Trials of a minibinder against the putative HNH nuclease YajD

The target is the putative HNH nuclease YajD from Bacteroidales, or possibly one domain of it.

Target sequence: MKARNKQYTELLNCTRWRNLRNTYLVSQPLCERCLQQGKTTPATEVHHIQPLENYINTPERMKALAYDPSNLQALCHACHVQVHIELKSKSKKATKERNKQLTELFVKKFFT

Starting binder sequence: SEEEEFEREARRLVENAPNPAAILEKSGVLSPEERRENERHKGDRAGFLGFLRRLFARRRAAAQ

All structures and binding effects described here are computed predictions, not experimental findings.

Trial 1 makes the change A17->V, and predicted affinity stays about level. Valine adds a branched hydrophobic side chain to the loop after the binder's first helix, but neither version settles into a reliable position on the target, so there are no contacts to compare. The starting design remains the incumbent, the design on which the next trial is built.

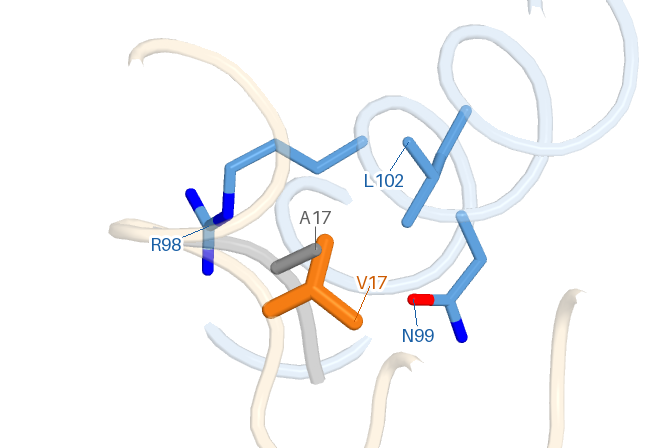
A17->V near target R98, N99 and L102, with the old binder laid onto the new pose, the old side chain in gray, the new in orange and target residues in blue. Here and below, any dashes link polar atoms that lie close in one sampled model; the discussion ignores those that don't recur across predictions.

Trial 2, E5->L/A17->V/I23->T, likely favors complex formation. The binder now takes a defined position: L5 in helix 1 rests on target F110, V17 meets target N99, and T23 in helix 2 lies against target T103. Leucine plausibly suits an aromatic neighbor better than charged glutamate does. A17->V did little alone, however, and the other changes are not isolated, so the credit belongs to the set. All three enter the incumbent.

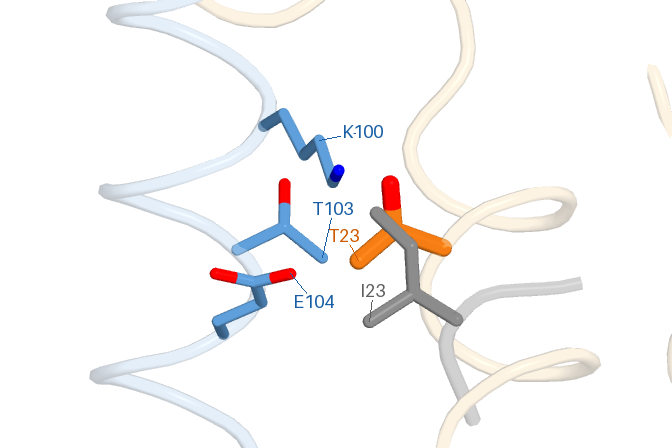
I23->T with target K100, T103 and E104.

In trial 3, predicted binding after E2->Q/T23->R/L52->Y is worse than that of the incumbent. Beforehand, binder E2 grazes target F110, T23 meets target T103, and L52 in helix 4 nestles against target F106 and F111. The variant cannot be placed reliably. A long, charged arginine or a bulkier tyrosine could disturb these contacts, but their effects cannot be separated.

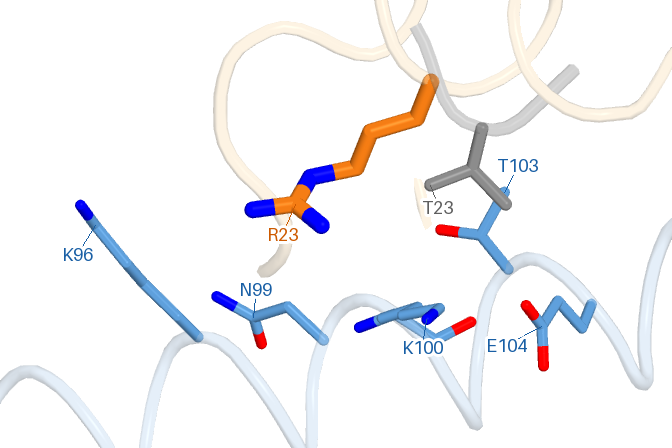
T23->R with target N99, K100, T103 and E104.

Trial 4, E9->R/T23->K/R59->L, gives a large loss of predicted affinity. In the incumbent, E9 lies against target F106 and F110 and forms a salt bridge with target K109, while T23 meets target T103 and R59 brushes target F111. The variant has no clear binding position. Putting a positive charge beside the target's lysine is one suspect among the three changes.

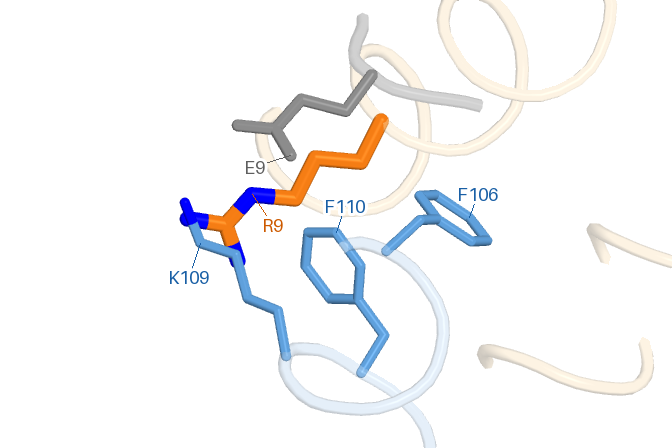
E9->R with target F106, K109 and F110, the variant laid onto the earlier design's pose.

Trial 5, L13->M, likely disfavors complex formation. Binder L13 in helix 1 sits against target T103 and F106, and with methionine the placement becomes uncertain. Both side chains are hydrophobic, which suggests that shape matters here: branched leucine may fill the space better than a longer, more flexible chain.

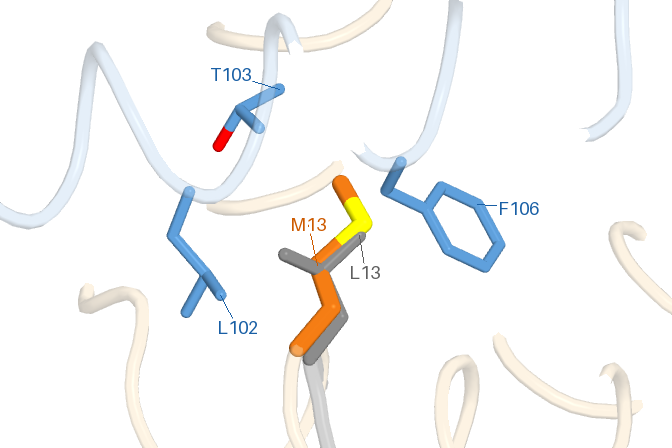
L13->M with target L102, T103 and F106.

In trial 6, modelled binding after E9->R alone is worse than the incumbent's. This change is enough to unsettle the complex. Glutamate appears to do two jobs, laying its carbon chain against target F106 and F110 while pairing its charge with target K109. Arginine could do the first but would repel the lysine. The loss is smaller than in trial 4, so the other changes there probably added to the damage.

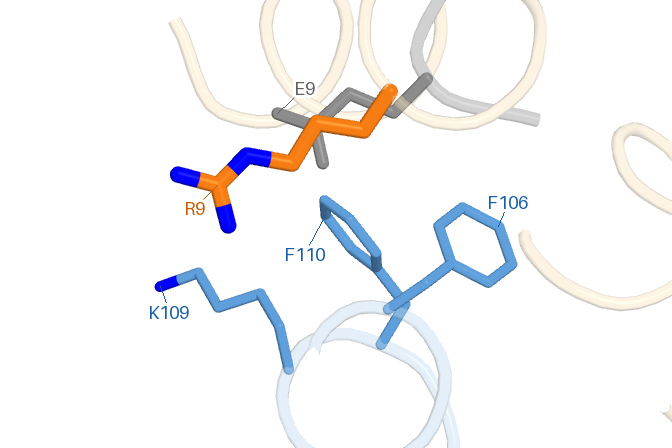
E9->R with target F106, K109 and F110.

Trial 7, N16->S, lowers predicted affinity. Binder N16, at the end of helix 1, makes only glancing contact with target N99, yet the shorter serine leaves the binder without a dependable placement. So faint a contact does not explain the loss.

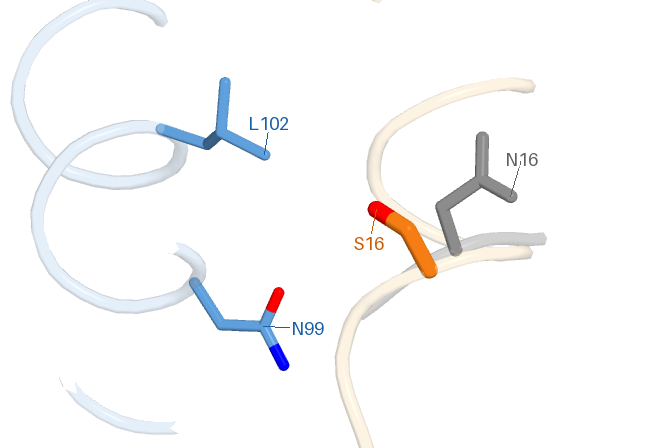
N16->S with target N99 and L102.

Trial 8, E2->K/F6->Y/L55->V, is predicted to disfavor complex formation. In the incumbent, E2 skims target F110, F6 presses against target F106 and F110, and L55 rests on target F111. The variant finds no convincing position. Tyrosine may bring a hydroxyl into a nonpolar patch, and valine may fall short of leucine's reach, though no single change can be blamed.

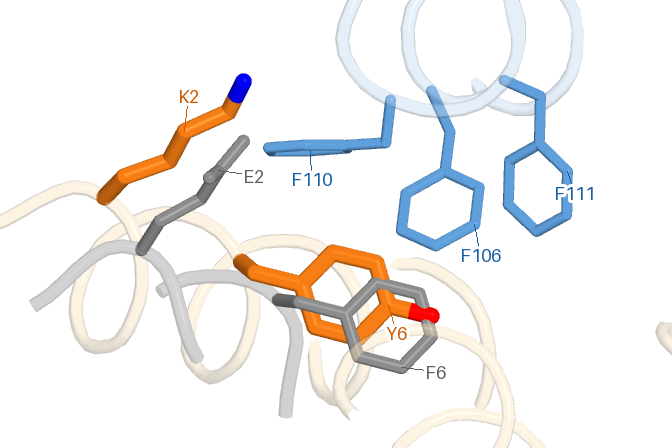
F6->Y and E2->K with target F106, F110 and F111.

In trial 9, predicted binding after P20->A is better than that of the incumbent. Proline and alanine both just graze target T103, so the contacts do not account for the gain. Removing the proline ring may let the start of binder helix 2 adopt a more suitable shape. A20 is carried forward.

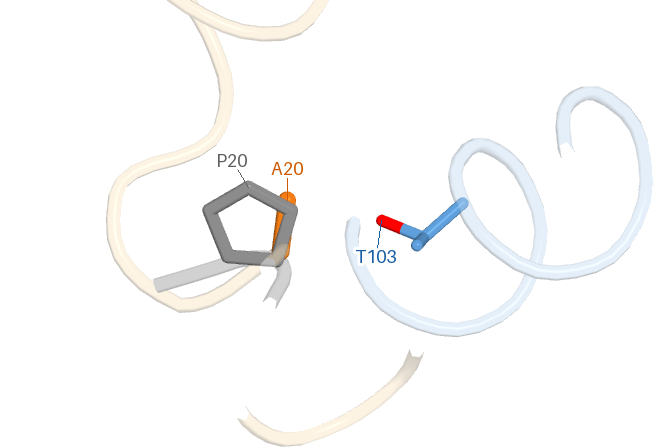
P20->A with target T103.

Trial 10, F56->Y, brings a large gain in predicted affinity. Tyrosine in binder helix 4 lies against target F110 and F111, just as phenylalanine did. The new contacts appear in helix 1, where binder R8 now rests on target Y24 and P69 and hydrogen-bonds to target S27. The added hydroxyl has no evident partner on the target, so it may act indirectly, favoring an arrangement in which the binder reaches a second surface. This variant becomes the incumbent.

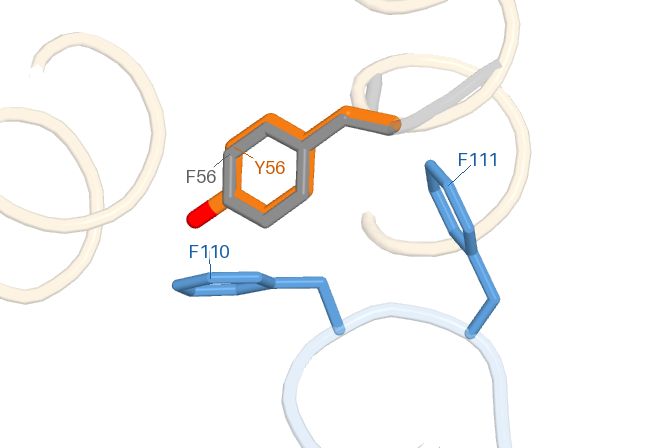
F56->Y with target F110 and F111, the old binder laid onto the new pose.

Trial 11, R11->H, is expected to strongly disfavor complex formation. Binder R11 only brushes target S70, and histidine makes no lasting contact. Binder R8, one helical turn away, also loses its hold on target Y24, S27 and P69. The long, positive side chain may help keep this stretch of helix 1 against the second surface.

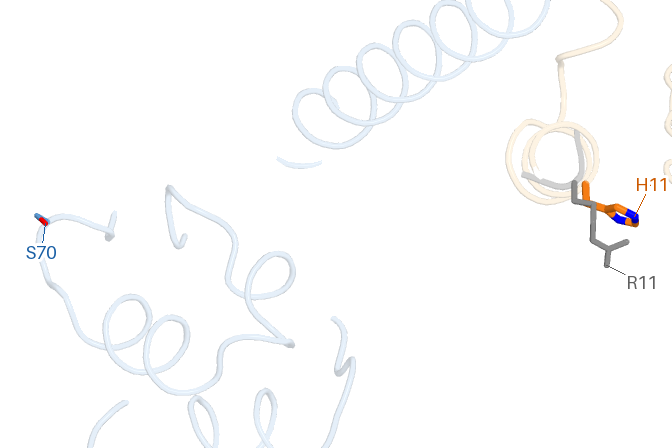
R11->H with target S70.

In trial 12, computed binding after N38->L is far worse than the incumbent's. This position in binder helix 3 has no stable contact with the target in either form, yet binder R8 again parts from target Y24, S27 and P69. Replacing a polar amide with leucine may alter the binder's own fold, although the contacts do not show how.

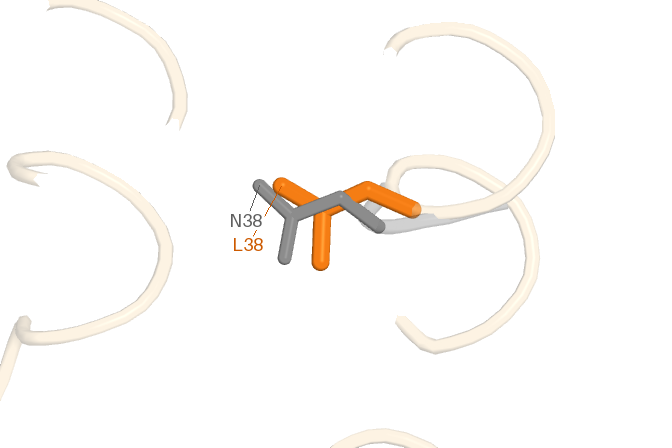
N38->L, with no target residue close enough to draw.

Trial 13, H41->D/D44->S/G47->L, causes a large drop in predicted affinity. The changes lie in binder helix 3, the following loop and helix 4, and none engages the target before or after. Binder R59 gains packing against target F111, while R8 loses target Y24, S27 and P69. The effect is presumably indirect, perhaps through the turn between these helices.

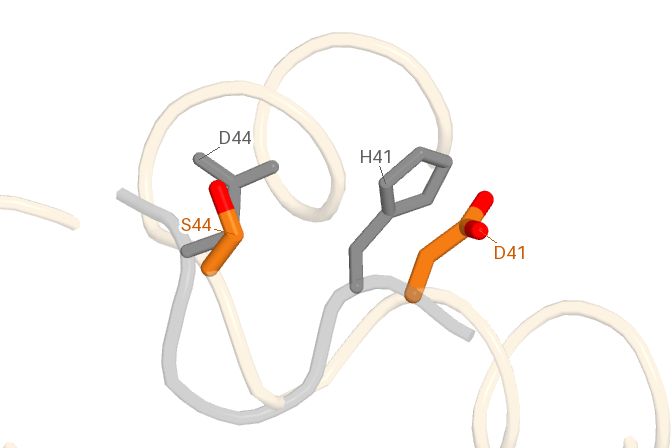
H41->D and D44->S, with no target residue close enough to draw.

Trial 14, H41->D alone, likely disfavors complex formation by a wide margin. Neither side chain holds a target contact. Binder L5 gains contact with target K109, but R8 loses its packing on target P69 and its backbone hydrogen bond to target S70, and binder R12 loses a hydrogen bond to target Y24. Aspartate is generally a poor fit near the C-terminal end of a helix, which may be the cause. This change could by itself account for trial 13, though that does not show its companions to be harmless.

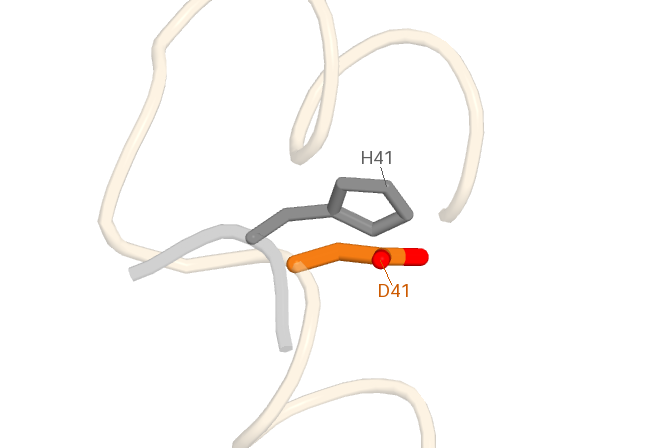
H41->D, with no target residue near enough to show.

In trial 15, predicted binding after N38->L/G47->L/G50->A is far worse than that of the incumbent. None of these binder positions steadily touches the target in either design, but binder N16 loses its packing against target I49. N38->L was already costly alone, so the result says little about replacing the two glycines in helix 4.

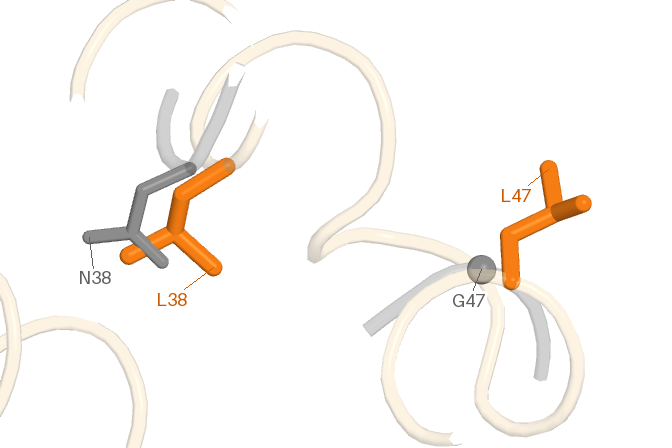
N38->L and G47->L, with no target residue near enough to show.

Trial 16, R8->Y/E9->R/Y56->N, sharply reduces predicted affinity. Binder Y8 keeps none of arginine's contacts with target Y24, S27, P69 and S70. Binder R9 still lies on target F106 and F110 and removes a like-charge approach to target E32, but it gives up the salt bridge to target K109. The small N56 scarcely reaches target F110 and F111. Elsewhere, binder L24 gains target F111, while R12 loses its hydrogen bond to target Y24, its salt bridge to target E32 and its packing on target I49. Each change offers a plausible reason for the loss.

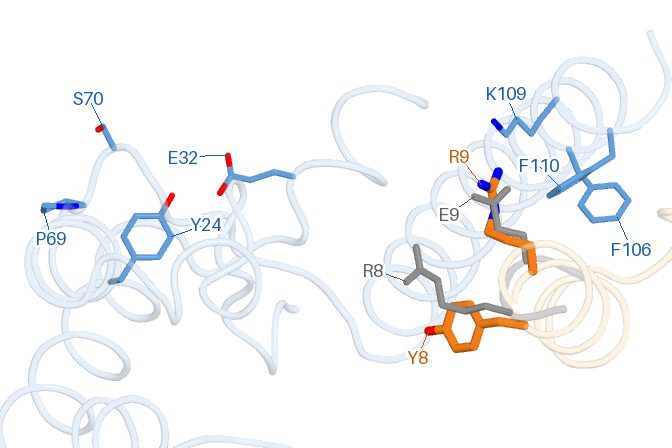
E9->R and R8->Y with target Y24, E32, P69, S70, F106, K109 and F110.

Trial 17, L5->E/A20->P/R45->K, is predicted to strongly disfavor complex formation. Binder L5 by now only skims target S27 and F110, whereas E5 forms a salt bridge with target K109. P20 sits more firmly on target T103 than alanine does, binder L24 gains target V107, and position 45 in helix 4 stays out of contact. However, binder R8 loses target Y24, S27 and P69. Whichever change is responsible, the local gains apparently cannot make up for what is lost on the second surface.

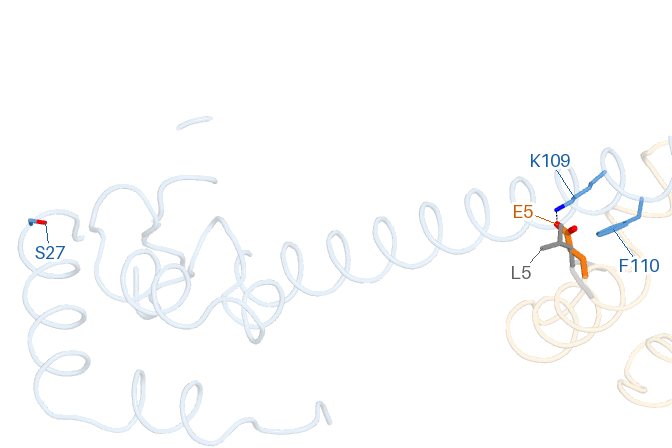
L5->E with target S27, K109 and F110.

In trial 18, modelled binding after A20->L is far worse than the incumbent's. Leucine makes fuller contact with target T103, binder L13 gains target L102, and binder L24 and R59 gain target F111. Once more, R8 lets go of target Y24, S27 and P69. Alanine outperforms both proline and leucine here, suggesting that a small side chain lets the binder engage both surfaces together.

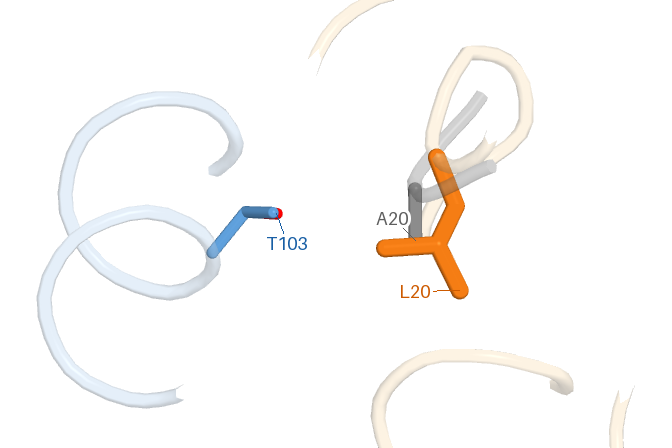
A20->L with target T103.

Trial 19 tries N16->S on the present incumbent, with a large loss of predicted affinity. Binder N16 now lies against target I49 and hydrogen-bonds to target Q50 and the backbone of target S70. Serine keeps none of this and merely grazes target N99, while binder R8 loses target Y24, S27 and P69. Serine probably lacks the reach and the paired donor and acceptor of the amide. The same change cost less in trial 7, when N16 had little contact, so a residue's value appears to depend on how the whole binder sits.

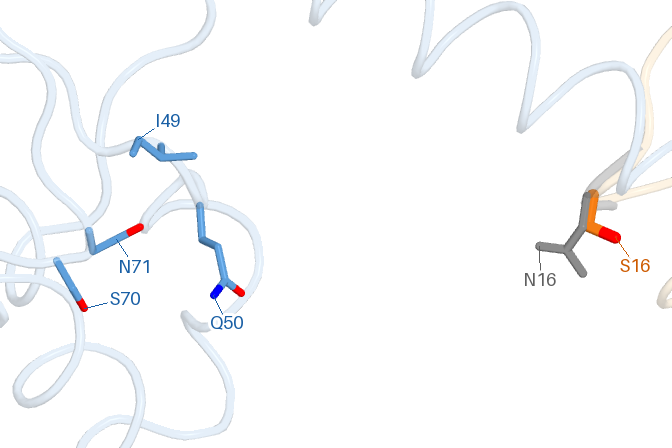
N16->S with target I49, Q50, S70 and N71.

The best design overall is the incumbent from trial 10, which carries E5->L/A17->V/P20->A/I23->T/F56->Y. Its interface is modelled with confidence, and its predicted binding is far better than that of the starting design.

Final binder sequence: SEEELFEREARRLVENVPNAAATLEKSGVLSPEERRENERHKGDRAGFLGFLRRLYARRRAAAQ

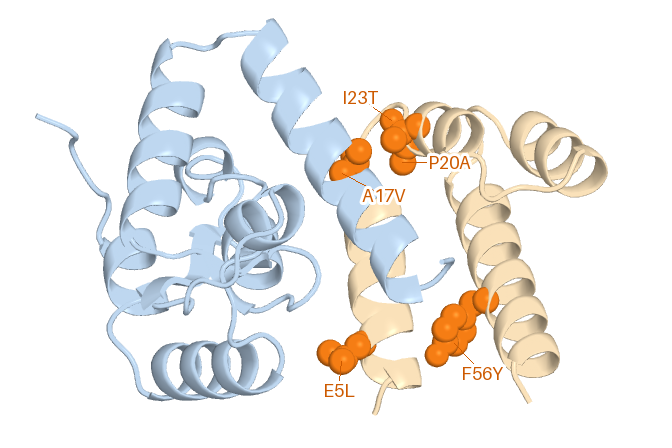
The whole final complex, with the target in pale blue, the binder in pale orange and the side chains that differ from the start as orange spheres.

The predictions favor a binder that covers two surfaces of this target. The first is the target's C-terminal helix and tail, where F106, F110 and F111 form an aromatic patch. It is best met by the rings of binder F6 and Y56, the leucines L13, L52 and L55, and the small A10, with tyrosine preferred to phenylalanine at 56 and leucine to methionine at 13. Around this core, binder V17 meets target N99 and L102, T23 meets target T103, and V29 meets target V107. Glutamate at binder position 9 pairs with target K109, and R59 hydrogen-bonds to the backbone of target F111.

On the second surface, the predictions favor hydrogen-bonding side chains from binder helix 1. R8 reaches target Y24, S27, P69 and S70. R12 pairs with target E32 and hydrogen-bonds to target Y24 and the backbone of target L72. The amide of N16 engages target I49, Q50 and S70.

The predictions also favor keeping alanine at binder position 20, along with R11, N38 and H41, although these touch the target little or not at all. They argue against a positive charge at position 9, serine at 16, and extra packing on the target's C-terminal helix when it comes at the cost of the second surface.